# Shaping an antibody Fv against VorC

Ketoisovalerate oxidoreductase subunit VorC poses a mixed chemical problem. The site is largely loops, with prolines, cysteines and hydrophobic side chains interspersed among polar groups. A binder must cover the nonpolar surface without burying hydrogen-bonding groups unpartnered. Every binding outcome here was inferred from computed structures, and none was measured.

Target: MSKSDKKEPYPVINILECKACGRCLLACPKGVLSMSEELNERGYHYVVYKGEGCSGCANCFYTCPEPLAIEIHIPLKEEKAE

Starting Fv: VH: QVQLQESGPGLVKPSETLSLTCTVSGGSISNDYYYWGWIRQPPGKGLEWIGSINYNGFELYNPSLKSRVTISVDTSKNQFSLKMNSMTAADTAVYYCARVPVRLLSIRNSRLRDYLDYWGQGTLVTVSS VL: QSALTQPPSVSGAPGQRVAISCTGSSANIGYRYAVHWYQQLPRTAPKLLIYGNSNRASGVPDRFSGSQSGTSASLVITGLQPEDEADYFCQSFDKSQNSTVFGTGTKVTVL

Predicted complex (target, then binder):
Amino acid sequence: MSKSDKKEPYPVINILECKACGRCLLACPKGVLSMSEELNERGYHYVVYKGEGCSGCANCFYTCPEPLAIEIHIPLKEEKAE
Amino acid sequence: QVQLQESGPGLVKPSETLSLTCTVSGGSISNDYYYWGWIRQPPGKGLEWIGSINYNGFELYNPSLKSRVTISVDTSKNQFSLKMNSMTAADTAVYYCARVPVRLLSIRNSRLRDYLDYWGQGTLVTVSS
Amino acid sequence: QSALTQPPSVSGAPGQRVAISCTGSSANIGYRYAVHWYQQLPRTAPKLLIYGNSNRASGVPDRFSGSQSGTSASLVITGLQPEDEADYFCQSFDKSQNSTVFGTGTKVTVL
């Protein structure tokens, strides 16, 4: 994978924790999330990331009622001191 | 350096609406990496989160207050605001605005949310007839 | 009923170590929601001290440290100084209330 070290923020979805409430889609200002056509093992059309375009605002993380379903990865060299 | 300053009336009559504004200086409110929050503290008591907003207008509220609270943002004035309806004596408190960073580091199992790195000085709001 | 409980007060002489507990539940600290700590000097706004369980905010001396274990967290002040006399609050998100919550607060008195 020549670009395994992503430079932009991205959401990470835990497929089995998603219960398809759709709140994260409505909260995303960049429109980079959608519902899968497939079901997870618990019968939900889980959310999927388009693969690009996330700005790192974390709206999806904050709105999700399942706290383990979505994380935001922000690839920075060091923690901000500000 | 980012600074936050609350403004608004210090006295509100029972059943009326509180309206407060927080002015942000030394930095822009139009930033994907911050939320802007309201917190209150009754005299001599603990802290209660009211809600927060980002510059895109995405709102988060304390469910116990949500029915009477509205938070809004005005990016052109670099401000965000709090309205709280149906004020009672129990709502007498110091009201603070604050900045909430989005976590900028990639961290496994991170449930890092809602920490408040810069606070305004606070404004006392008394609800009295 | 507060979701995060702290002792109402602790005291120590200058140079001593004090510890402040923050007792939560499986709905907050025990669900791995990070704990944050604030110092509130008399008649001032709270100031961020520790975030993410153990990370010191900018400008905070290393005699302040935080930790988390199970459903509880702890703030430790070593080398206690007169200027450390303040109220201290913990904070964590609570899944059952769907809200971030603050601890009951601890007054630190320097003898």

Numbering is sequential along each chain. Binder residues are marked VH or VL, and each round modified the parent, the best design so far.

## Round 1

The substitutions were VH Y33->G + F58->L + L60->A + L104->Q. The first three old residues contacted target G56/I74, A27/N59/T63 and Y62, respectively, while VH L104 grazed target K80.

Predicted affinity fell, and no reliable binding mode emerged. Shrinking three contacting side chains at once probably removed too much packing.

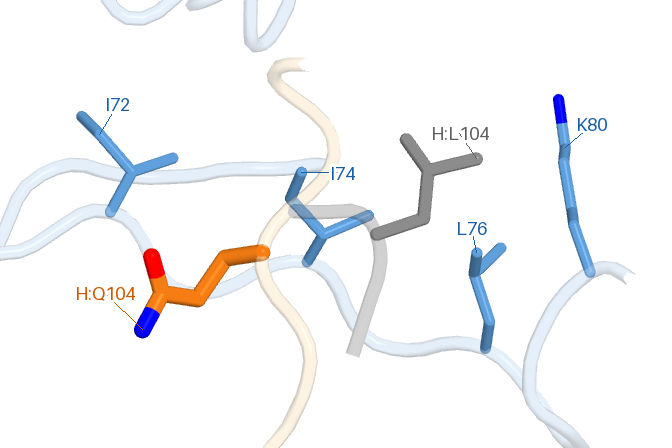
VH L104->Q, overlaid on the parent's pose near target I74 and K80, with the old side chain gray, the new orange and target residues blue. These views use one predicted model apiece and draw its polar contacts as dashes; a bond that most other predictions lack is treated as absent in the text.

## Round 2

Next came VH V102->M + L104->E + VL Y31->I + S58->R. VH V102 rested against target A58, VH L104 skimmed target K80, and VL Y31 covered target P67. VL S58 lay outside the interface.

Predicted affinity held level, so the parent stayed. Of the new residues, only VH M102 touched the target, and lightly. The Fv repositioned, and a salt bridge from VL R32 to target E71 may have offset lost packing.

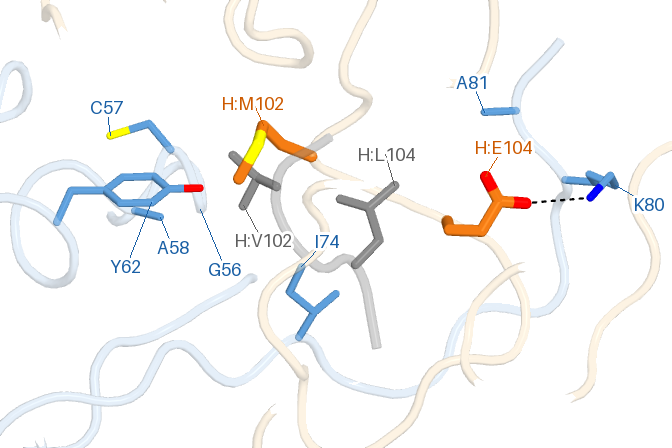
VH V102->M + L104->E near target A58, I74 and K80.

## Round 3

This round combined VH Y35->M + S110->Y + VL Y33->R + S58->P. VH Y35 hydrogen-bonded to target N59 and leaned on target Y62, while VL Y33 met target P67. Neither serine made lasting contact.

The variant was expected to bind about as well, and was set aside. VH M35 kept the packing but lost the hydrogen bond. In an altered pose, VL R33 and VH R113 formed salt bridges with target E71, possibly compensating.

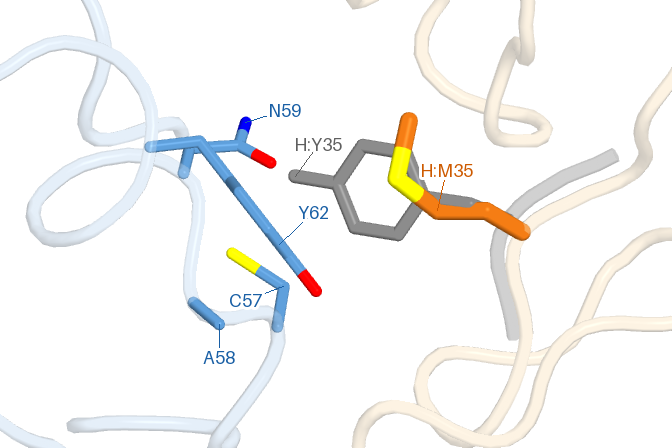
VH Y35->M beside target N59 and Y62.

## Round 4

VH Y35->N + L105->Q + L112->I + VL Y51->S replaced the same partner of target N59 and Y62, plus three residues that only brushed the target, around I74, F61 and E79.

The set was expected to hurt, and the complex could not be modelled confidently. Asparagine may be too short to cover target Y62 as tyrosine and methionine did, though the other substitutions could share the blame.

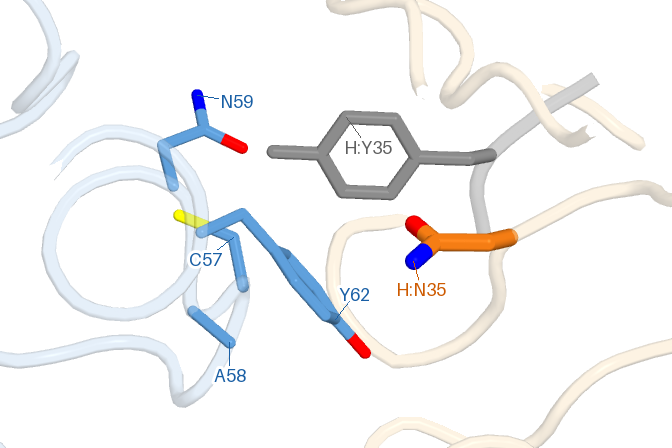
VH Y35->N beside target N59 and Y62.

## Round 5

VH N56->Y + L104->S changed two residues that made glancing contact with target P29 and K80, respectively.

Predicted affinity rose sharply, and this became the parent. VH Y56 lay against target P29 and C57 and hydrogen-bonded to target S55, while VH S104 bonded to the backbone of target I74. A ring suits proline's nonpolar face, and a small hydroxyl can approach a strand edge closely, so either or both could explain the gain.

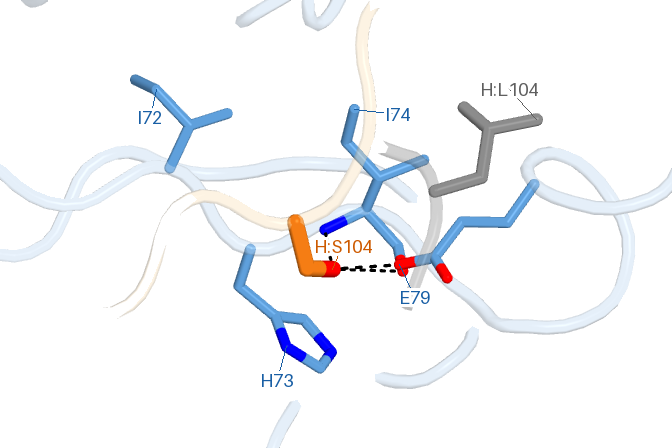
VH L104->S near target I72, H73 and I74, with the old binder overlaid on the new pose.

## Round 6

VH Y35->F + Y56->N + S104->L + N109->Y reversed both recent substitutions and removed a hydroxyl that bonded to target N59 and the C57 backbone. VH N109 had no regular partner.

A much weaker binder was predicted. The Fv moved, VH N56 only skimmed target P29 and C57, and VH F35 and L104 offered packing alone. Losing hydrogen bonds at three positions probably contributed.

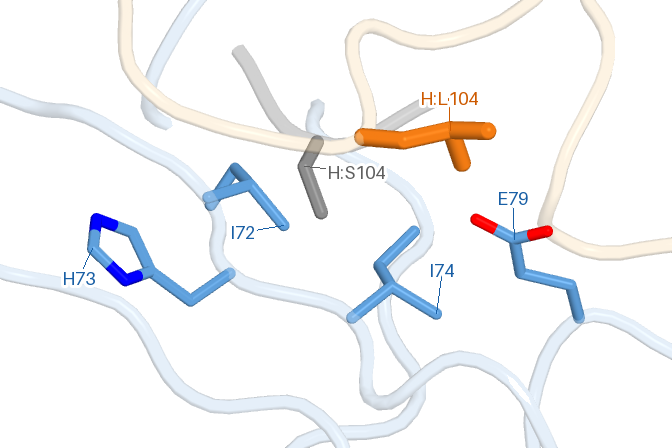
VH S104->L near target I72, H73 and I74.

## Round 7

VH Y56->N + S104->A altered only the residue covering target P29 and C57 and the serine bonded to target I74.

Again predicted affinity fell steeply. VH N56 retained target P29 but not C57 or S55, and VH A104 made no hydrogen bond. Smallness at VH 104 was apparently insufficient without the tyrosine, although their separate contributions remained unresolved.

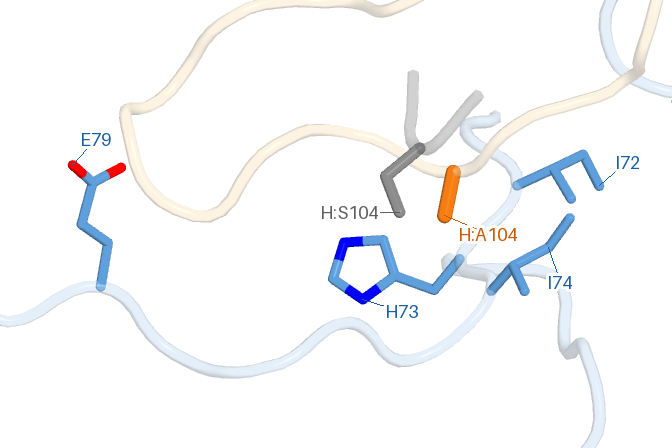
VH S104->A near target I72, H73 and I74.

## Round 8

In VH Y56->K + I107->L, the tyrosine had engaged target P29, S55 and C57, and the isoleucine had contacted target E71.

The pair was expected to hurt badly. VH K56 sat near target K30, and VH L107 lost contact. Lost packing and repulsion between the lysines are plausible causes.

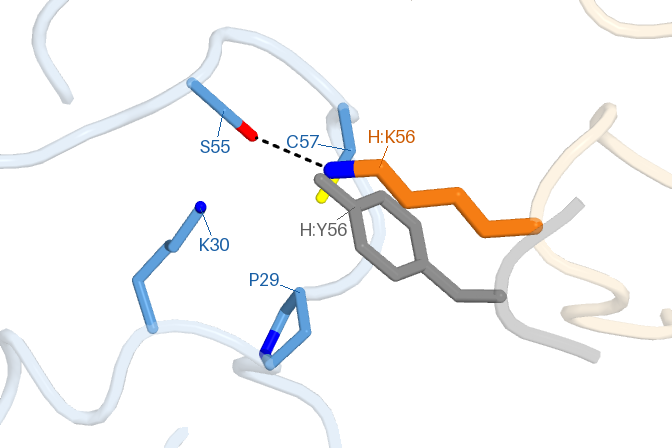
VH Y56->K near target P29, K30 and C57.

## Round 9

VH Y56->M + F58->T replaced two CDR-H2 rings, one over target P29 and C57, the other against target N59, Y62 and T63.

Predicted affinity dropped far below the parent's, with no dependable placement of the Fv. Flexible methionine and short threonine probably could not reproduce those broad surfaces.

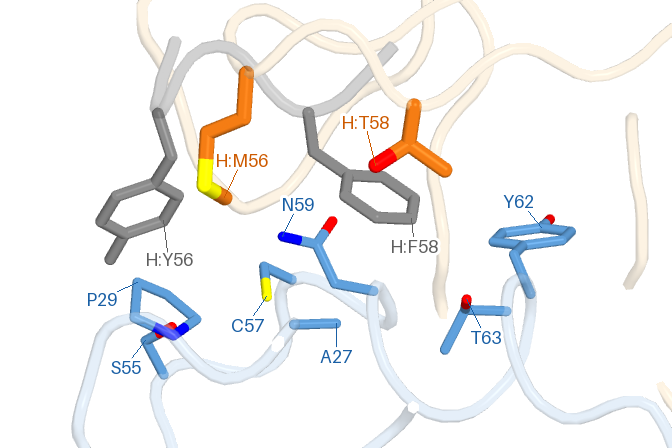
VH Y56->M + F58->T near target P29, C57, N59 and Y62.

## Round 10

Within CDR-H3, VH V102->L + R103->S changed a valine touching target I74 and an arginine grazing target I72 and I74.

This variant was expected to be a stronger binder and became the parent. VH L102 reached target C57, while VH S103 remained peripheral. Leucine's extra length may have improved the fit, or removing an unpaired charge may have helped.

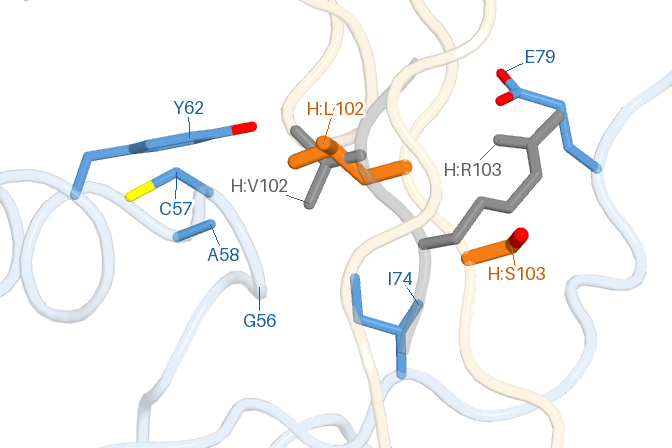
VH V102->L + R103->S near target C57 and I74.

## Round 11

VH P101->S + S110->R replaced a proline with no target partner and a serine brushing target E71 and I72.

Predicted affinity rose, and both were kept. VH S101 made no contact and VH R110 only light ones, but the pose changed. VH R111 formed a salt bridge with target E71, the VH L112 backbone bonded to that same residue, and VH S104 bonded to the target I72 backbone. Removing proline may have let CDR-H3 settle along the strand.

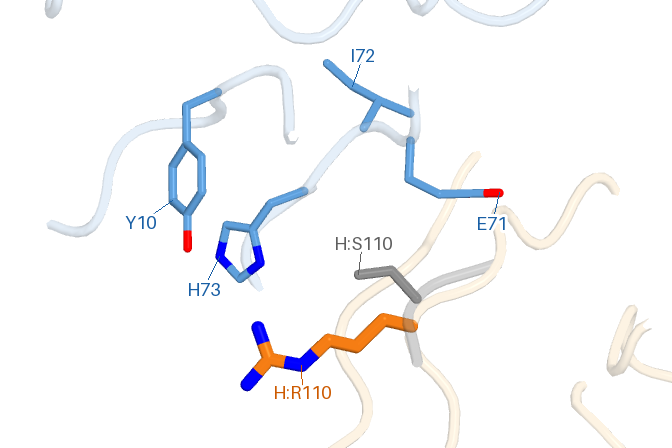
VH S110->R near target Y10, E71, I72 and H73.

## Round 12

Of the residues changed in VH Y55->H + R113->L + D114->S + VL S99->L, only VH D114 touched the target, faintly, at Y62.

The set was expected to help and was carried forward. VL N98 gained contact with target Y62, but the substituted residues made no new contacts, so the benefit was probably indirect.

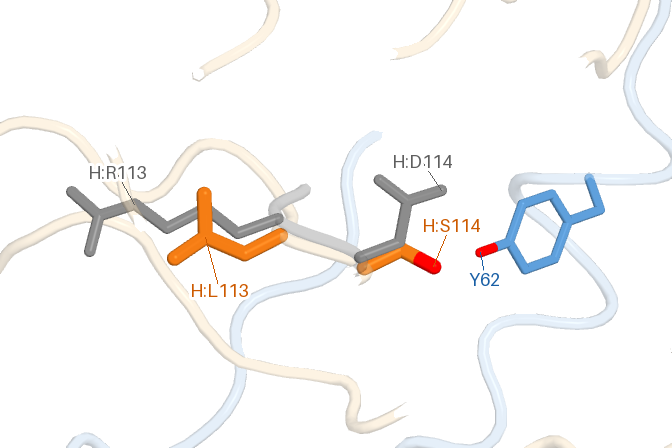
VH R113->L + D114->S near target Y62.

## Round 13

VH Y35->F + I107->Y removed the hydroxyl bonded to target C57 and N59 and enlarged a residue resting on target L76.

Predicted affinity was essentially unchanged, and the parent stayed. VH F35 still covered target Y62, VH Y107 reached target D5, and VH Y33 and L102 picked up target K80. These gains may have balanced the missing hydrogen bonds and lost VL Y31 contacts.

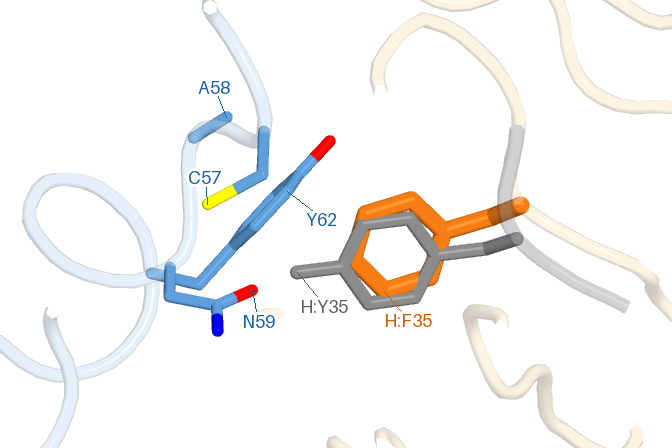
VH Y35->F beside target C57, N59 and Y62.

## Round 14

Before VH L60->Y + R110->K, the leucine met target Y62. The arginine by now lay along target H73 and bonded to the target I74 backbone.

A weaker binder was predicted. VH K110 touched target Y10 and H73 but lost the hydrogen bond, perhaps lacking arginine's reach. VH Y60 still met target Y62, but its bulk may have displaced VL N98, which lost that contact.

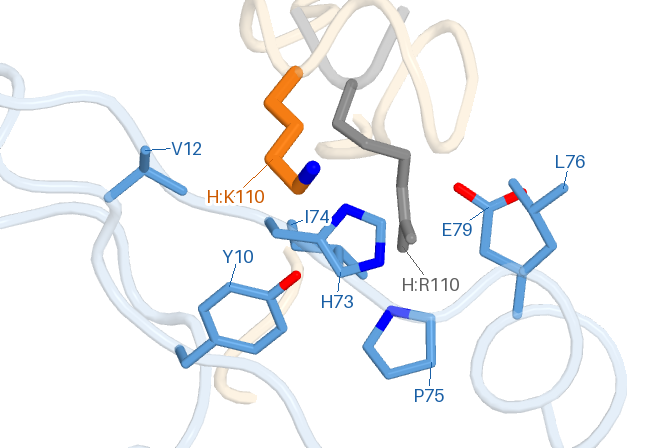
VH R110->K near target Y10, H73 and I74.

## Round 15

VH Y33->K + L112->V changed a ring contacting target P9, G56 and I74, and a leucine nestled among target F61, Y62 and I72.

Predicted affinity fell. VH K33 disengaged, while VH V112 traded target Y62 for I74 and lost the backbone bond to target E71. Lysine probably suited its nonpolar patch poorly, and valine may have been too short.

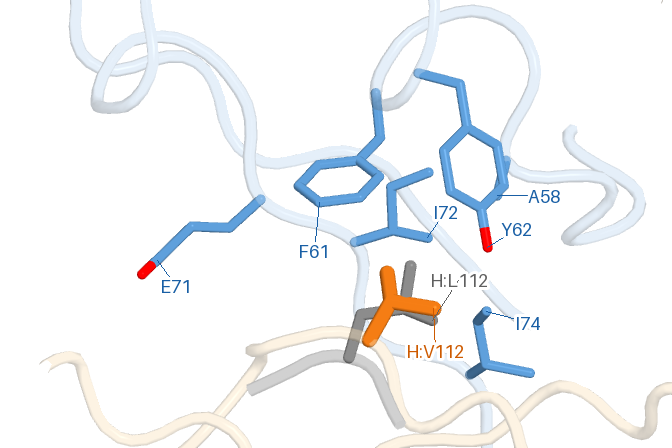
VH L112->V among target F61, Y62, I72 and I74.

## Round 16

VH Y33->F + L102->P + S104->G + Y115->W replaced three residues contacting target I74 and one grazing target K77.

The combination was expected to hurt. VH F33 kept target P9 and I74 but not G56, VH P102 lost contact, and VH G104 made no hydrogen bond. The Fv shifted, and VH L112 lost its hold on target F61 and E71, suggesting that proline and glycine had reshaped CDR-H3.

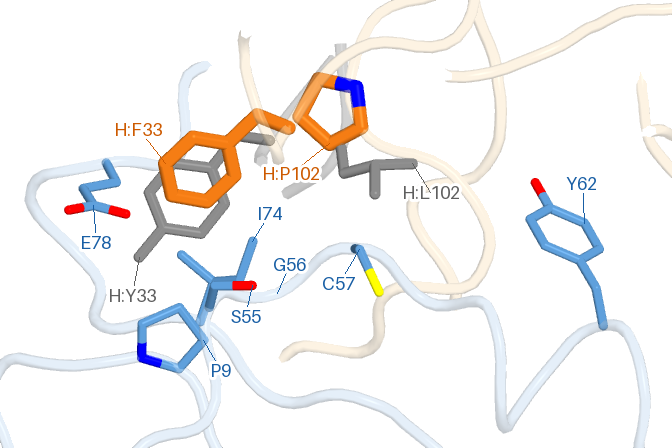
VH Y33->F + L102->P near target P9, G56, C57 and I74.

## Round 17

VH S103->T + VL Y31->F modified a serine skimming target I74 and a ring against target P67 and L68.

Predicted affinity stayed about the same, and the parent was retained. VH T103 remained marginal, and VL F31 preserved both contacts, suggesting that the hydroxyl mattered little.

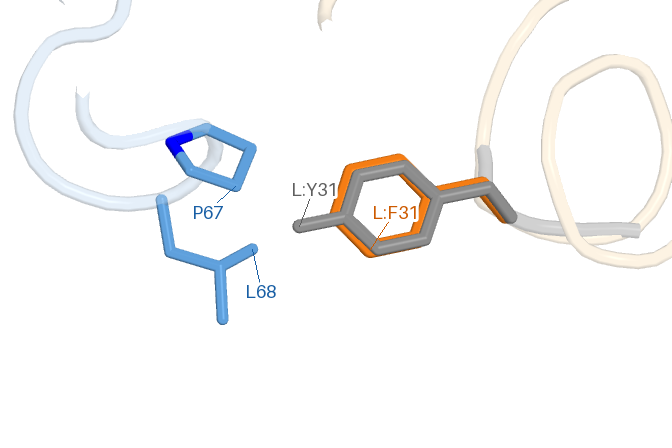
VL Y31->F against target P67 and L68.

## What VorC wants from a binder

The best design came from round 12 and was predicted to bind far more strongly than the start, with a confidently modelled interface. It carried VH Y55->H + N56->Y + P101->S + V102->L + R103->S + L104->S + S110->R + R113->L + D114->S + VL S99->L.

Final Fv: VH: QVQLQESGPGLVKPSETLSLTCTVSGGSISNDYYYWGWIRQPPGKGLEWIGSINHYGFELYNPSLKSRVTISVDTSKNQFSLKMNSMTAADTAVYYCARVSLSSLSIRNRRLLSYLDYWGQGTLVTVSS VL: QSALTQPPSVSGAPGQRVAISCTGSSANIGYRYAVHWYQQLPRTAPKLLIYGNSNRASGVPDRFSGSQSGTSASLVITGLQPEDEADYFCQSFDKSQNLTVFGTGTKVTVL

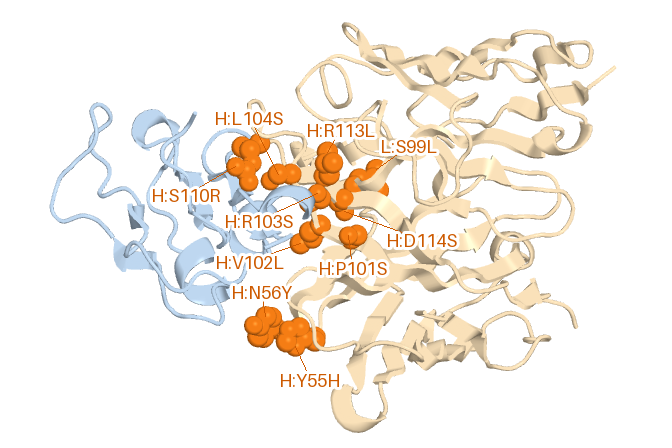
The final complex, with the target pale blue, the binder pale orange and side chains that differ from the start as orange spheres.

The predictions favor aromatic cover from VH Y56 over target P29 and C57, VH Y33 over target P9 and I74, and VH Y35 and F58 around target N59 and Y62. VL 31 accepted either tyrosine or phenylalanine against target P67, while VL F93, K95 and N98 completed the contacts around target F61 and Y62.

In CDR-H3, they favor leucines at VH 102 and 112 for nonpolar packing, with VH S104 and R110 hydrogen-bonding to the target I74 backbone.

They disfavor lysine at VH 33, 56 or 110, proline and glycine at VH 102 and 104, and shrinking several contacting side chains at once. Because substitutions always came in groups, these preferences remain inferences from combinations.